Side-chain swaps in a minibinder against a DUF3168 domain-containing protein

Target, a DUF3168 domain-containing protein: MSTVTTVKTAIINLLRADADIQAMLGKDRRGNIPVYAGFEEHKIHKPCITVDDVAETAEVSALNDDYDGQTRREWCYLTVQIDCWAGNRDLRDQLATQIRKVILKGQATLRTEGGVIMVSPPSVTILDEPDARPPIWRKSLRYRLWYVLEA

Starting minibinder, the first parent sequence: SKKEIEKIMEEVKEIVKEIKQLMKDNNVDPEHSEYVLVNLKDILEEAKEAEKKGDEKELKKNRWILKLWKKFLIFEIENS

Modelled complex:
Amino acid sequence: MSTVTTVKTAIINLLRADADIQAMLGKDRRGNIPVYAGFEEHKIHKPCITVDDVAETAEVSALNDDYDGQTRREWCYLTVQIDCWAGNRDLRDQLATQIRKVILKGQATLRTEGGVIMVSPPSVTILDEPDARPPIWRKSLRYRLWYVLEA
Amino acid sequence: SKKEIEKIMEEVKEIVKEIKQLMKDNNVDPEHSEYVLVNLKDILEEAKEAEKKGDEKELKKNRWILKLWKKFLIFEIENS
Repeated sequence: MSTVTTVKTAIINLLRADADIQAMLGKDRRGNIPVYAGFEEHKIHKPCITVDDVAETAEVSALNDDYDGQTRREWCYLTVQIDCWAGNRDLRDQLATQIRKVILKGQATLRTEGGVIMVSPPSVTILDEPDARPPIWRKSLRYRLWYVLEA
Repeated sequence: SKKEIEKIMEEVKEIVKEIKQLMKDNNVDPEHSEYVLVNLKDILEEAKEAEKKGDEKELKKNRWILKLWKKFLIFEIENS
């Protein structure tokens, strides 16, 4: 059964698999590429990417779909926030650009691994804290997507 | 059957045309259009592979995905 966790995992794995993201992020202390589930996980390592859900609305799909005729499915409208956290503006912007490329081109993977049918272009928000010590350079990419449970 | 697979593949192609026409008729912006076109290309390639293998169930699944995709696109257009 696909869930918000399954969708977030598919996104995390897609981003981790990208060679350019790997090169930009390096590895954390545990040897993992620092793409994390959840906003608070940014404290583990920087630079990093965090993936978290913002909102979800569920709708029940109709039965008698001609695909298999017997399977009842729900579809969900989900908003996911992908944040890139960096030590400087250039890296923050490079990460944001690469995330957009990977998500755009990875829609088939998100469908196969997460049940994601449609992804809309992101809305982008700068959430920098330049007065923090050390300064925080953060960009948030908010994606709206539709996903369904697979039978 | 081969005849059923050919019929379904023609339906797949028709749904893709309908989606492209919806984008055109509603002046969908260039970035949104790129997301649509990349996704349609991927689904159509999967459908063509299913047709080549004679996999009727997988081809029906691709048709179903496109029907859902069209539904979601209409929702996004109407609520944007």

All structures and outcomes here are computed predictions, judged at the interface, rather than measurements.

1. Introducing W64->Y and L73->I is predicted to lower binding sharply. On binder helix 3, W64 hydrogen-bonds to target D65 and lies against D65, Y67, R73 and V148. The smaller tyrosine keeps only the packing with D65 and Y67, while binder I73 moves closer to target M118. Losing the broad indole ring plausibly costs more. The parent sequence stays.

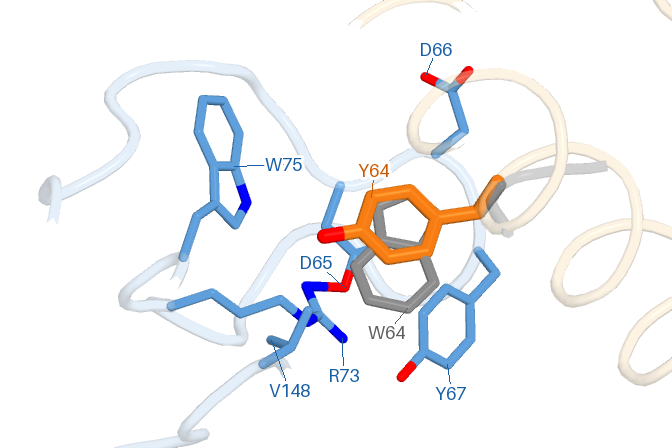
W64->Y near target D65, Y67, R73 and V148, with the old side chain gray, the new one orange and target residues blue. Here and below, any dashes link polar atoms that lie close in one sampled model; some don't hold up in repeat predictions, and the text doesn't count them.

2. Computed for Y35->V with E46->K: much weaker binding. On binder helix 2, Y35 spans target L104, V119, S120, P121 and Y143, whereas valine reaches only L104 and Q107. Binder K46 replaces a salt bridge to target R111 with like charges side by side. Either swap could hurt, and neither is kept.

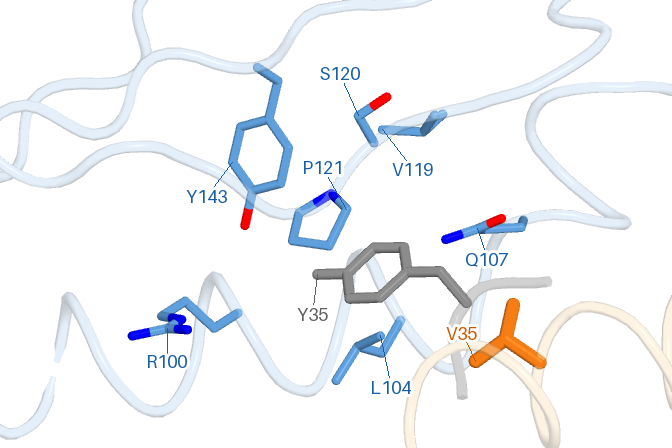
Y35->V with target L104, Q107, V119, P121 and Y143.

3. Against the parent sequence, N39->A, K57->L and K67->R together are predicted to make a better binder. Alanine gives up hydrogen bonds to target Q107, R111 and the I117 backbone. Leucine settles against target Y67 and D68, where lysine only grazed Y67, and arginine moves a salt bridge from target D66 to D65. New packing may outweigh the lost bonds, though no swap is isolated. This variant becomes the parent sequence.

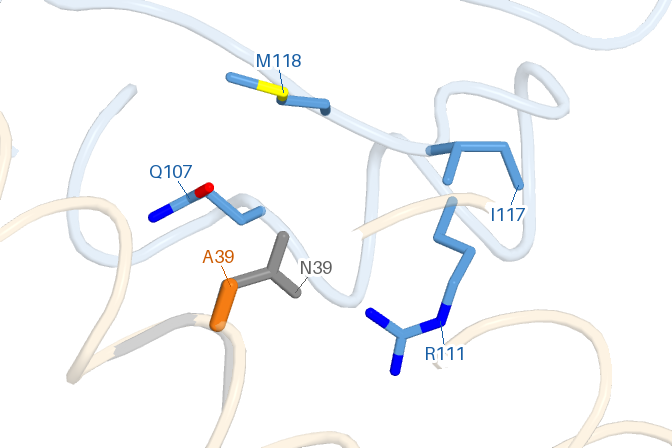
N39->A with target Q107, R111 and I117.

4. The modelled grip of the E31->Q, I65->D variant loosens greatly. Neutral glutamine still touches target P121 but loses the salt bridge to R100. Binder I65, on helix 3, rests against target R111 and I117, which aspartate hardly reaches. A charge beside nonpolar I117 is probably costly. Both swaps are dropped.

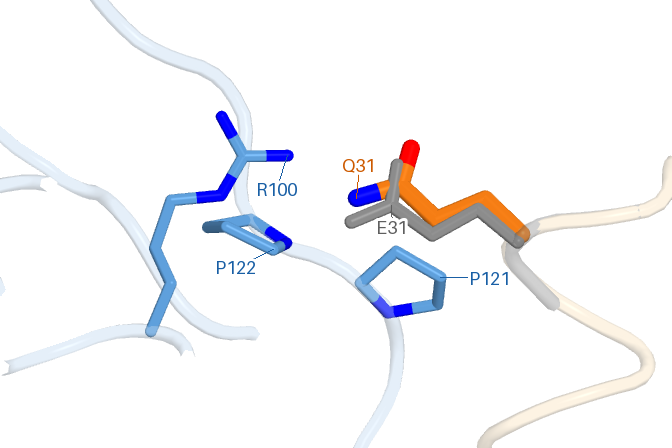
E31->Q with target R100 and P121.

5. Introducing Y35->N, K60->R and L73->P is expected to weaken binding greatly. Asparagine hydrogen-bonds to target Q107 and the V119 backbone but loses the ring's packing, and arginine bonds to the target D66 backbone. Proline leaves target M118 and may distort helix 3. The binder shifts, pulling helix 2 off target L104 and A108, and the new bonds apparently cannot compensate. The parent sequence stands.

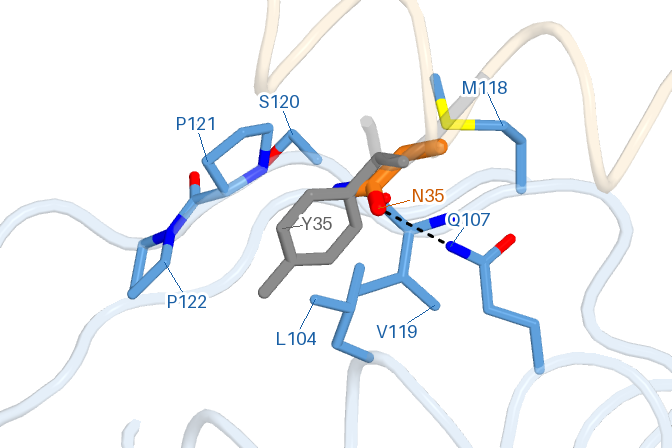
Y35->N with target L104, Q107, V119 and P121.

6. Computed for H32->Q with W69->L: tighter binding. Histidine only leans on target P121, while glutamine adds hydrogen bonds to S120 and the V119 backbone. Leucine keeps tryptophan's contact with target M118 but loses its packing and backbone hydrogen bond with I117. The new bonds or an easier fit for the smaller residue could explain the gain. Both swaps enter the parent sequence.

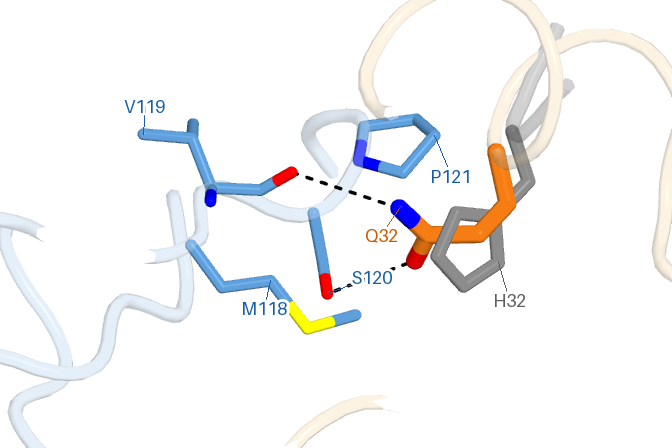
H32->Q with target V119, S120 and P121.

7. Against the parent sequence, E31->P with K71->I is predicted to leave binding about unchanged. Proline keeps contact with target P121 but loses the R100 salt bridge. Isoleucine meets target W75, where lysine had no lasting contact. The bridge seems dispensable, or the added packing offsets it, which points toward I65->D in variant 4. Neither swap is kept.

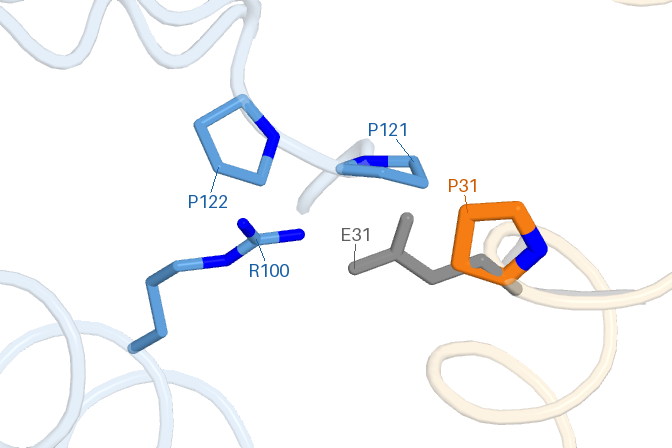
E31->P with target R100 and P121.

8. The predicted grip of the E14->Q, Q32->H, F75->Y variant neither tightens nor loosens appreciably. Binder position 14, on helix 1, stays clear of the target, and either ring at 75 lies against target W146. Histidine trades glutamine's hydrogen bonds for contact with target M118, so those bonds appear inessential. The parent sequence stays.

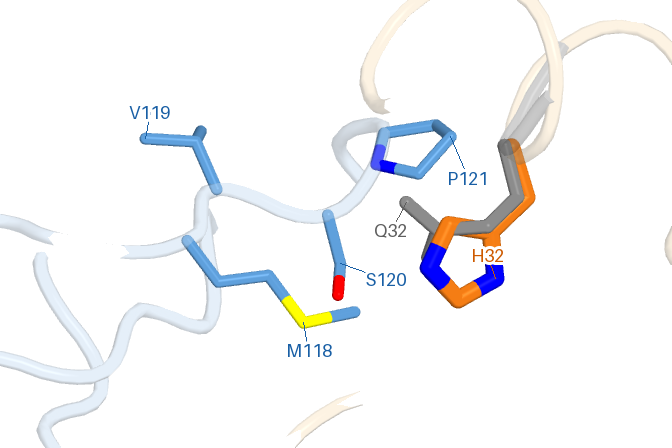
Q32->H with target M118, V119, S120 and P121.

9. Introducing E31->K and I43->Y is predicted to cut binding steeply. Lysine puts a positive charge beside target R100, plausibly worse than merely removing the salt bridge. Tyrosine retains contact with target R111 and bonds to the I117 backbone, but binder Y35 loses target Y143 and binder D42 loses target A108. Repulsion and bulk may both contribute. The variant is dropped.

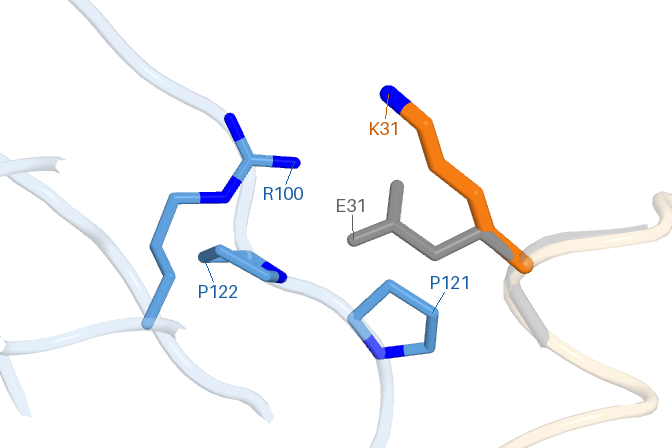
E31->K with target R100 and P121.

10. Computed for A39->I, L69->Y and F72->I: weaker binding. Binder I39 presses against target Q107, Y69 adds target I117, and I72 keeps phenylalanine's partners, target W75, I117, M118 and W146. Binder Q32 loses its hydrogen bonds, but that was tolerated in variant 8, so the contacts do not clearly explain the decline. The parent sequence stands.

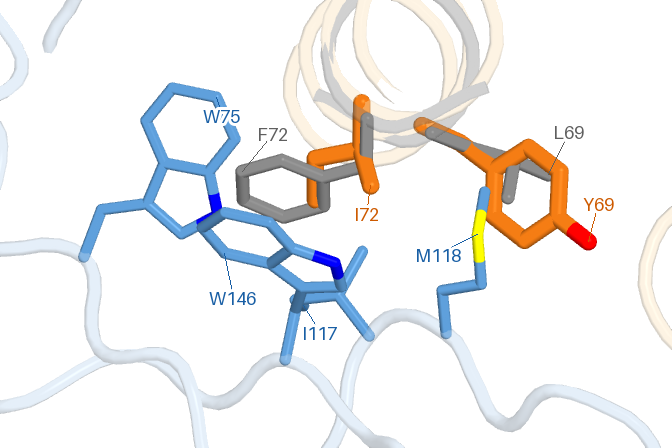
F72->I and L69->Y with target W75, I117, M118 and W146.

11. Against the parent sequence, E10->K with Q32->H is predicted to give a roughly equal binder. Binder position 10 makes no lasting target contact, and histidine again rests on target M118 and P121 without glutamine's hydrogen bonds. This second neutral reversal suggests that W69->L mattered more in variant 6. Neither swap is carried forward.

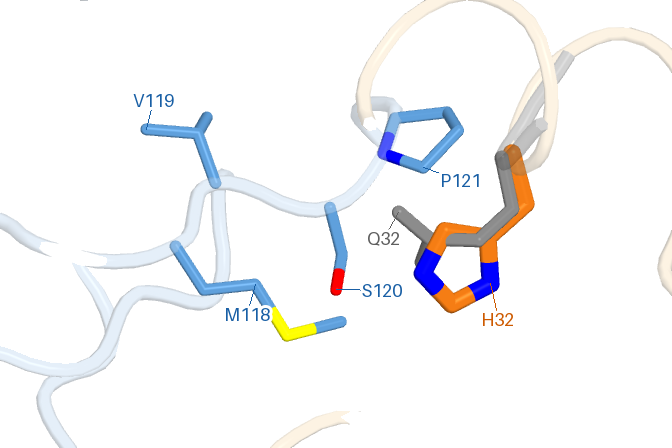
Q32->H with target M118, V119, S120 and P121.

12. The modelled grip of the A39->Q, L73->K variant loosens greatly. Glutamine restores the hydrogen bonds to target R111 and the I117 backbone that asparagine once made. Lysine abandons target M118, and binder F72 loses target I117. Extra polar bonds again seem a poor exchange for nonpolar packing, though crowding at binder position 39 may also count. The parent sequence stays.

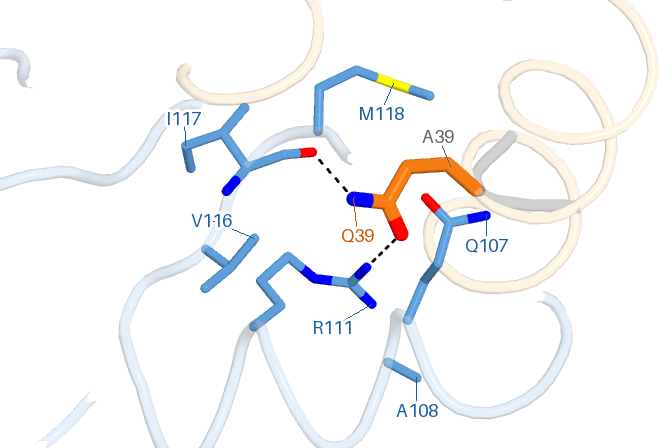
A39->Q with target Q107, R111 and I117.

13. Introducing E34->I and E46->K is expected to lower binding sharply. Isoleucine touches target L104 as glutamate did. Lysine again sets a positive charge against target R111, and binder D42 takes over the salt bridge without rescuing the variant. E46->K is shared with variant 2, making it the likelier cause. Both swaps are dropped.

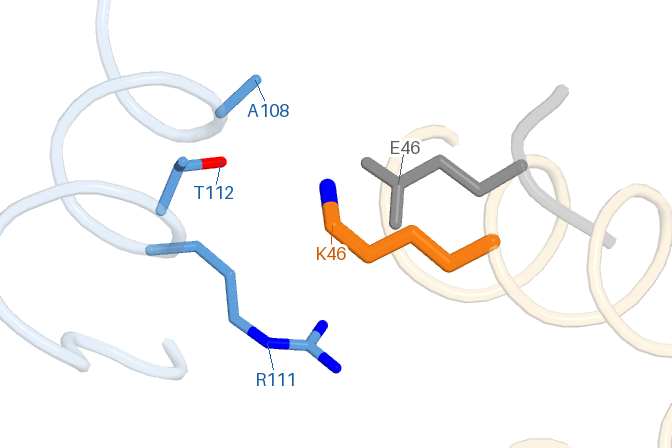
E46->K with target A108, R111 and T112.

14. Computed for A39->G with K61->R: essentially unaltered binding. Glycine, like alanine, only brushes target Q107, suggesting that binder position 39 needs little side chain. Arginine keeps lysine's contact with target Y67 and approaches the like-charged R111 without evident net cost. The parent sequence stands.

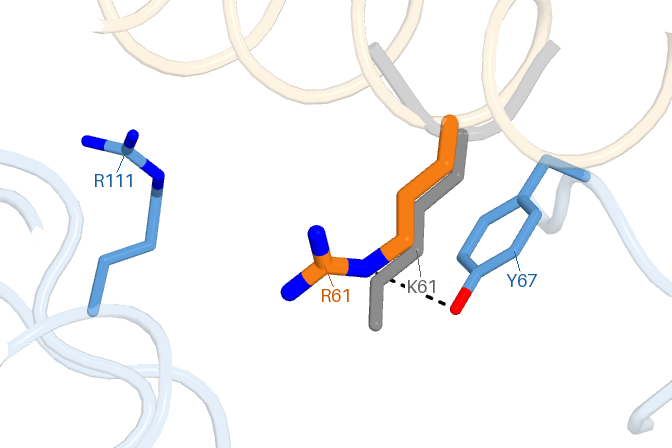
K61->R with target Y67 and R111.

15. Against the parent sequence, Y35->P, K61->Y and K71->E are predicted to make a far poorer binder. Proline exchanges the ring's many contacts for target M118 alone and cannot donate a helical backbone hydrogen bond. Binder Y61 still meets target Y67, and E71 bonds to target S61. The binder shifts and loses its salt bridge to target R100, most plausibly because of the proline. Nothing is kept.

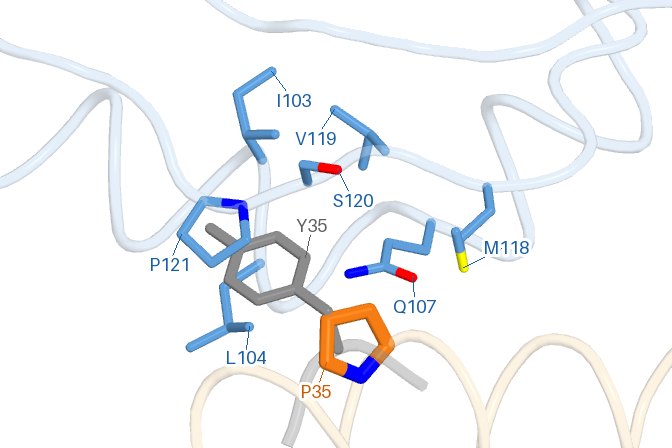
Y35->P with target L104, Q107, M118, V119 and P121.

16. The predicted grip of the Q32->M, Y35->W, V38->Y variant loosens greatly. Methionine replaces hydrogen bonds with contact to target M118. Tryptophan keeps tyrosine's partners and adds target I103 and S120, while binder Y38 reaches target K105 as well as L104. These contacts do not explain the loss, although two enlarged side chains may crowd helix 2. The parent sequence stays.

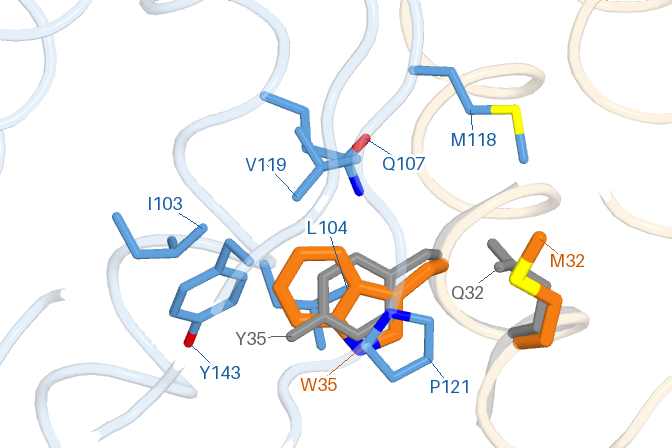
Y35->W and Q32->M with target I103, L104, M118, P121 and Y143.

17. Introducing E34->R and Y35->F is predicted to leave binding about intact. Arginine touches target L104 as glutamate did, so charge seems unimportant there. Phenylalanine reproduces all of tyrosine's contacts, including the backbone hydrogen bond to target Q107, suggesting that the ring matters and its hydroxyl does not. Neither swap is adopted.

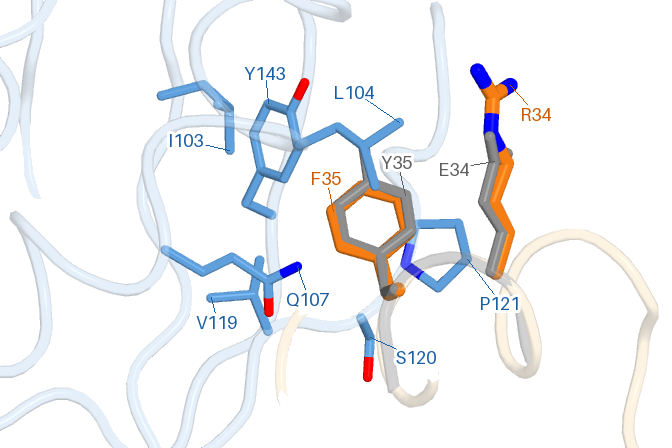
Y35->F and E34->R with target L104, V119, P121 and Y143.

18. Computed for I43->V with E76->K: little change in binding. The shorter valine hardly reaches target R111. Lysine loses the salt bridge to target R144 but keeps M118, meets W146 and hydrogen-bonds to S120, which may compensate. The parent sequence stands.

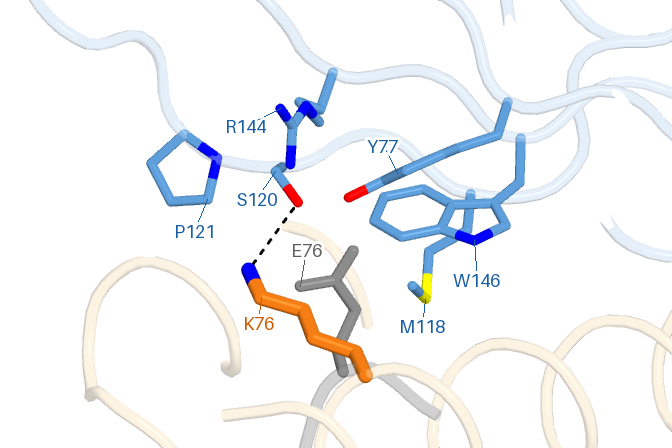
E76->K with target M118, S120, R144 and W146.

19. Against the parent sequence, Q32->M, E34->D and F72->Y are predicted to make a poorer binder. Methionine loses glutamine's hydrogen bonds, and aspartate falls almost short of target L104. Tyrosine bonds to target S120 but leaves W75 and I117, while binder L73 and E76 lose target M118. Thinner nonpolar packing is a plausible cause. The variant is dropped.

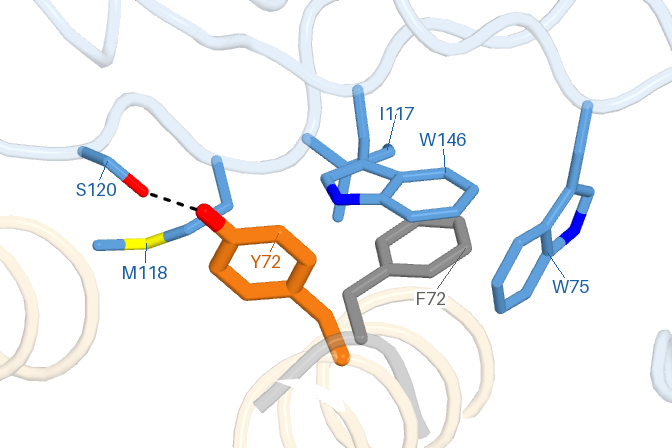
F72->Y with target W75, I117, M118, S120 and W146.

The best design is variant 6, carrying H32->Q, N39->A, K57->L, K67->R and W69->L. It is predicted to bind far better than the start, with a confidently modelled interface.

Final sequence: SKKEIEKIMEEVKEIVKEIKQLMKDNNVDPEQSEYVLVALKDILEEAKEAEKKGDELELKKNRWILRLLKKFLIFEIENS

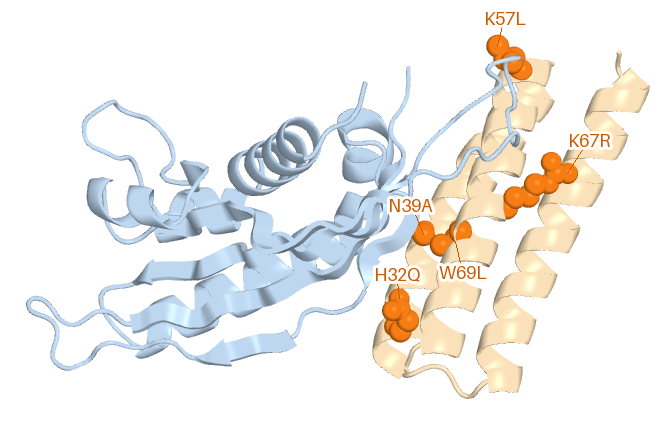
The final complex, with the target pale blue, the binder pale orange and side chains that differ from the start as orange spheres.

The predictions favor broad nonpolar packing by binder helices 2 and 3, though every inference rests on combined swaps. On helix 2, they favor tyrosine or phenylalanine at 35 against target L104, V119, P121 and Y143, a small residue at 39, and glutamate at 46 facing target R111. On helix 3, they favor L57 and W64 around target Y67, with I65, L69, F72 and L73 covering the target's I117, M118, W75 and W146 patch. Binder position 32 accepts glutamine or histidine, and positions 34 and 76 tolerate charge reversal.

The predictions argue against binder lysines at 31 and 46, facing target R100 and R111, and against charges at 65 or 73. They also disfavor losing the ring at 35, shrinking W64, enlarging 35 and 38 together, and trading nonpolar packing for extra hydrogen bonds.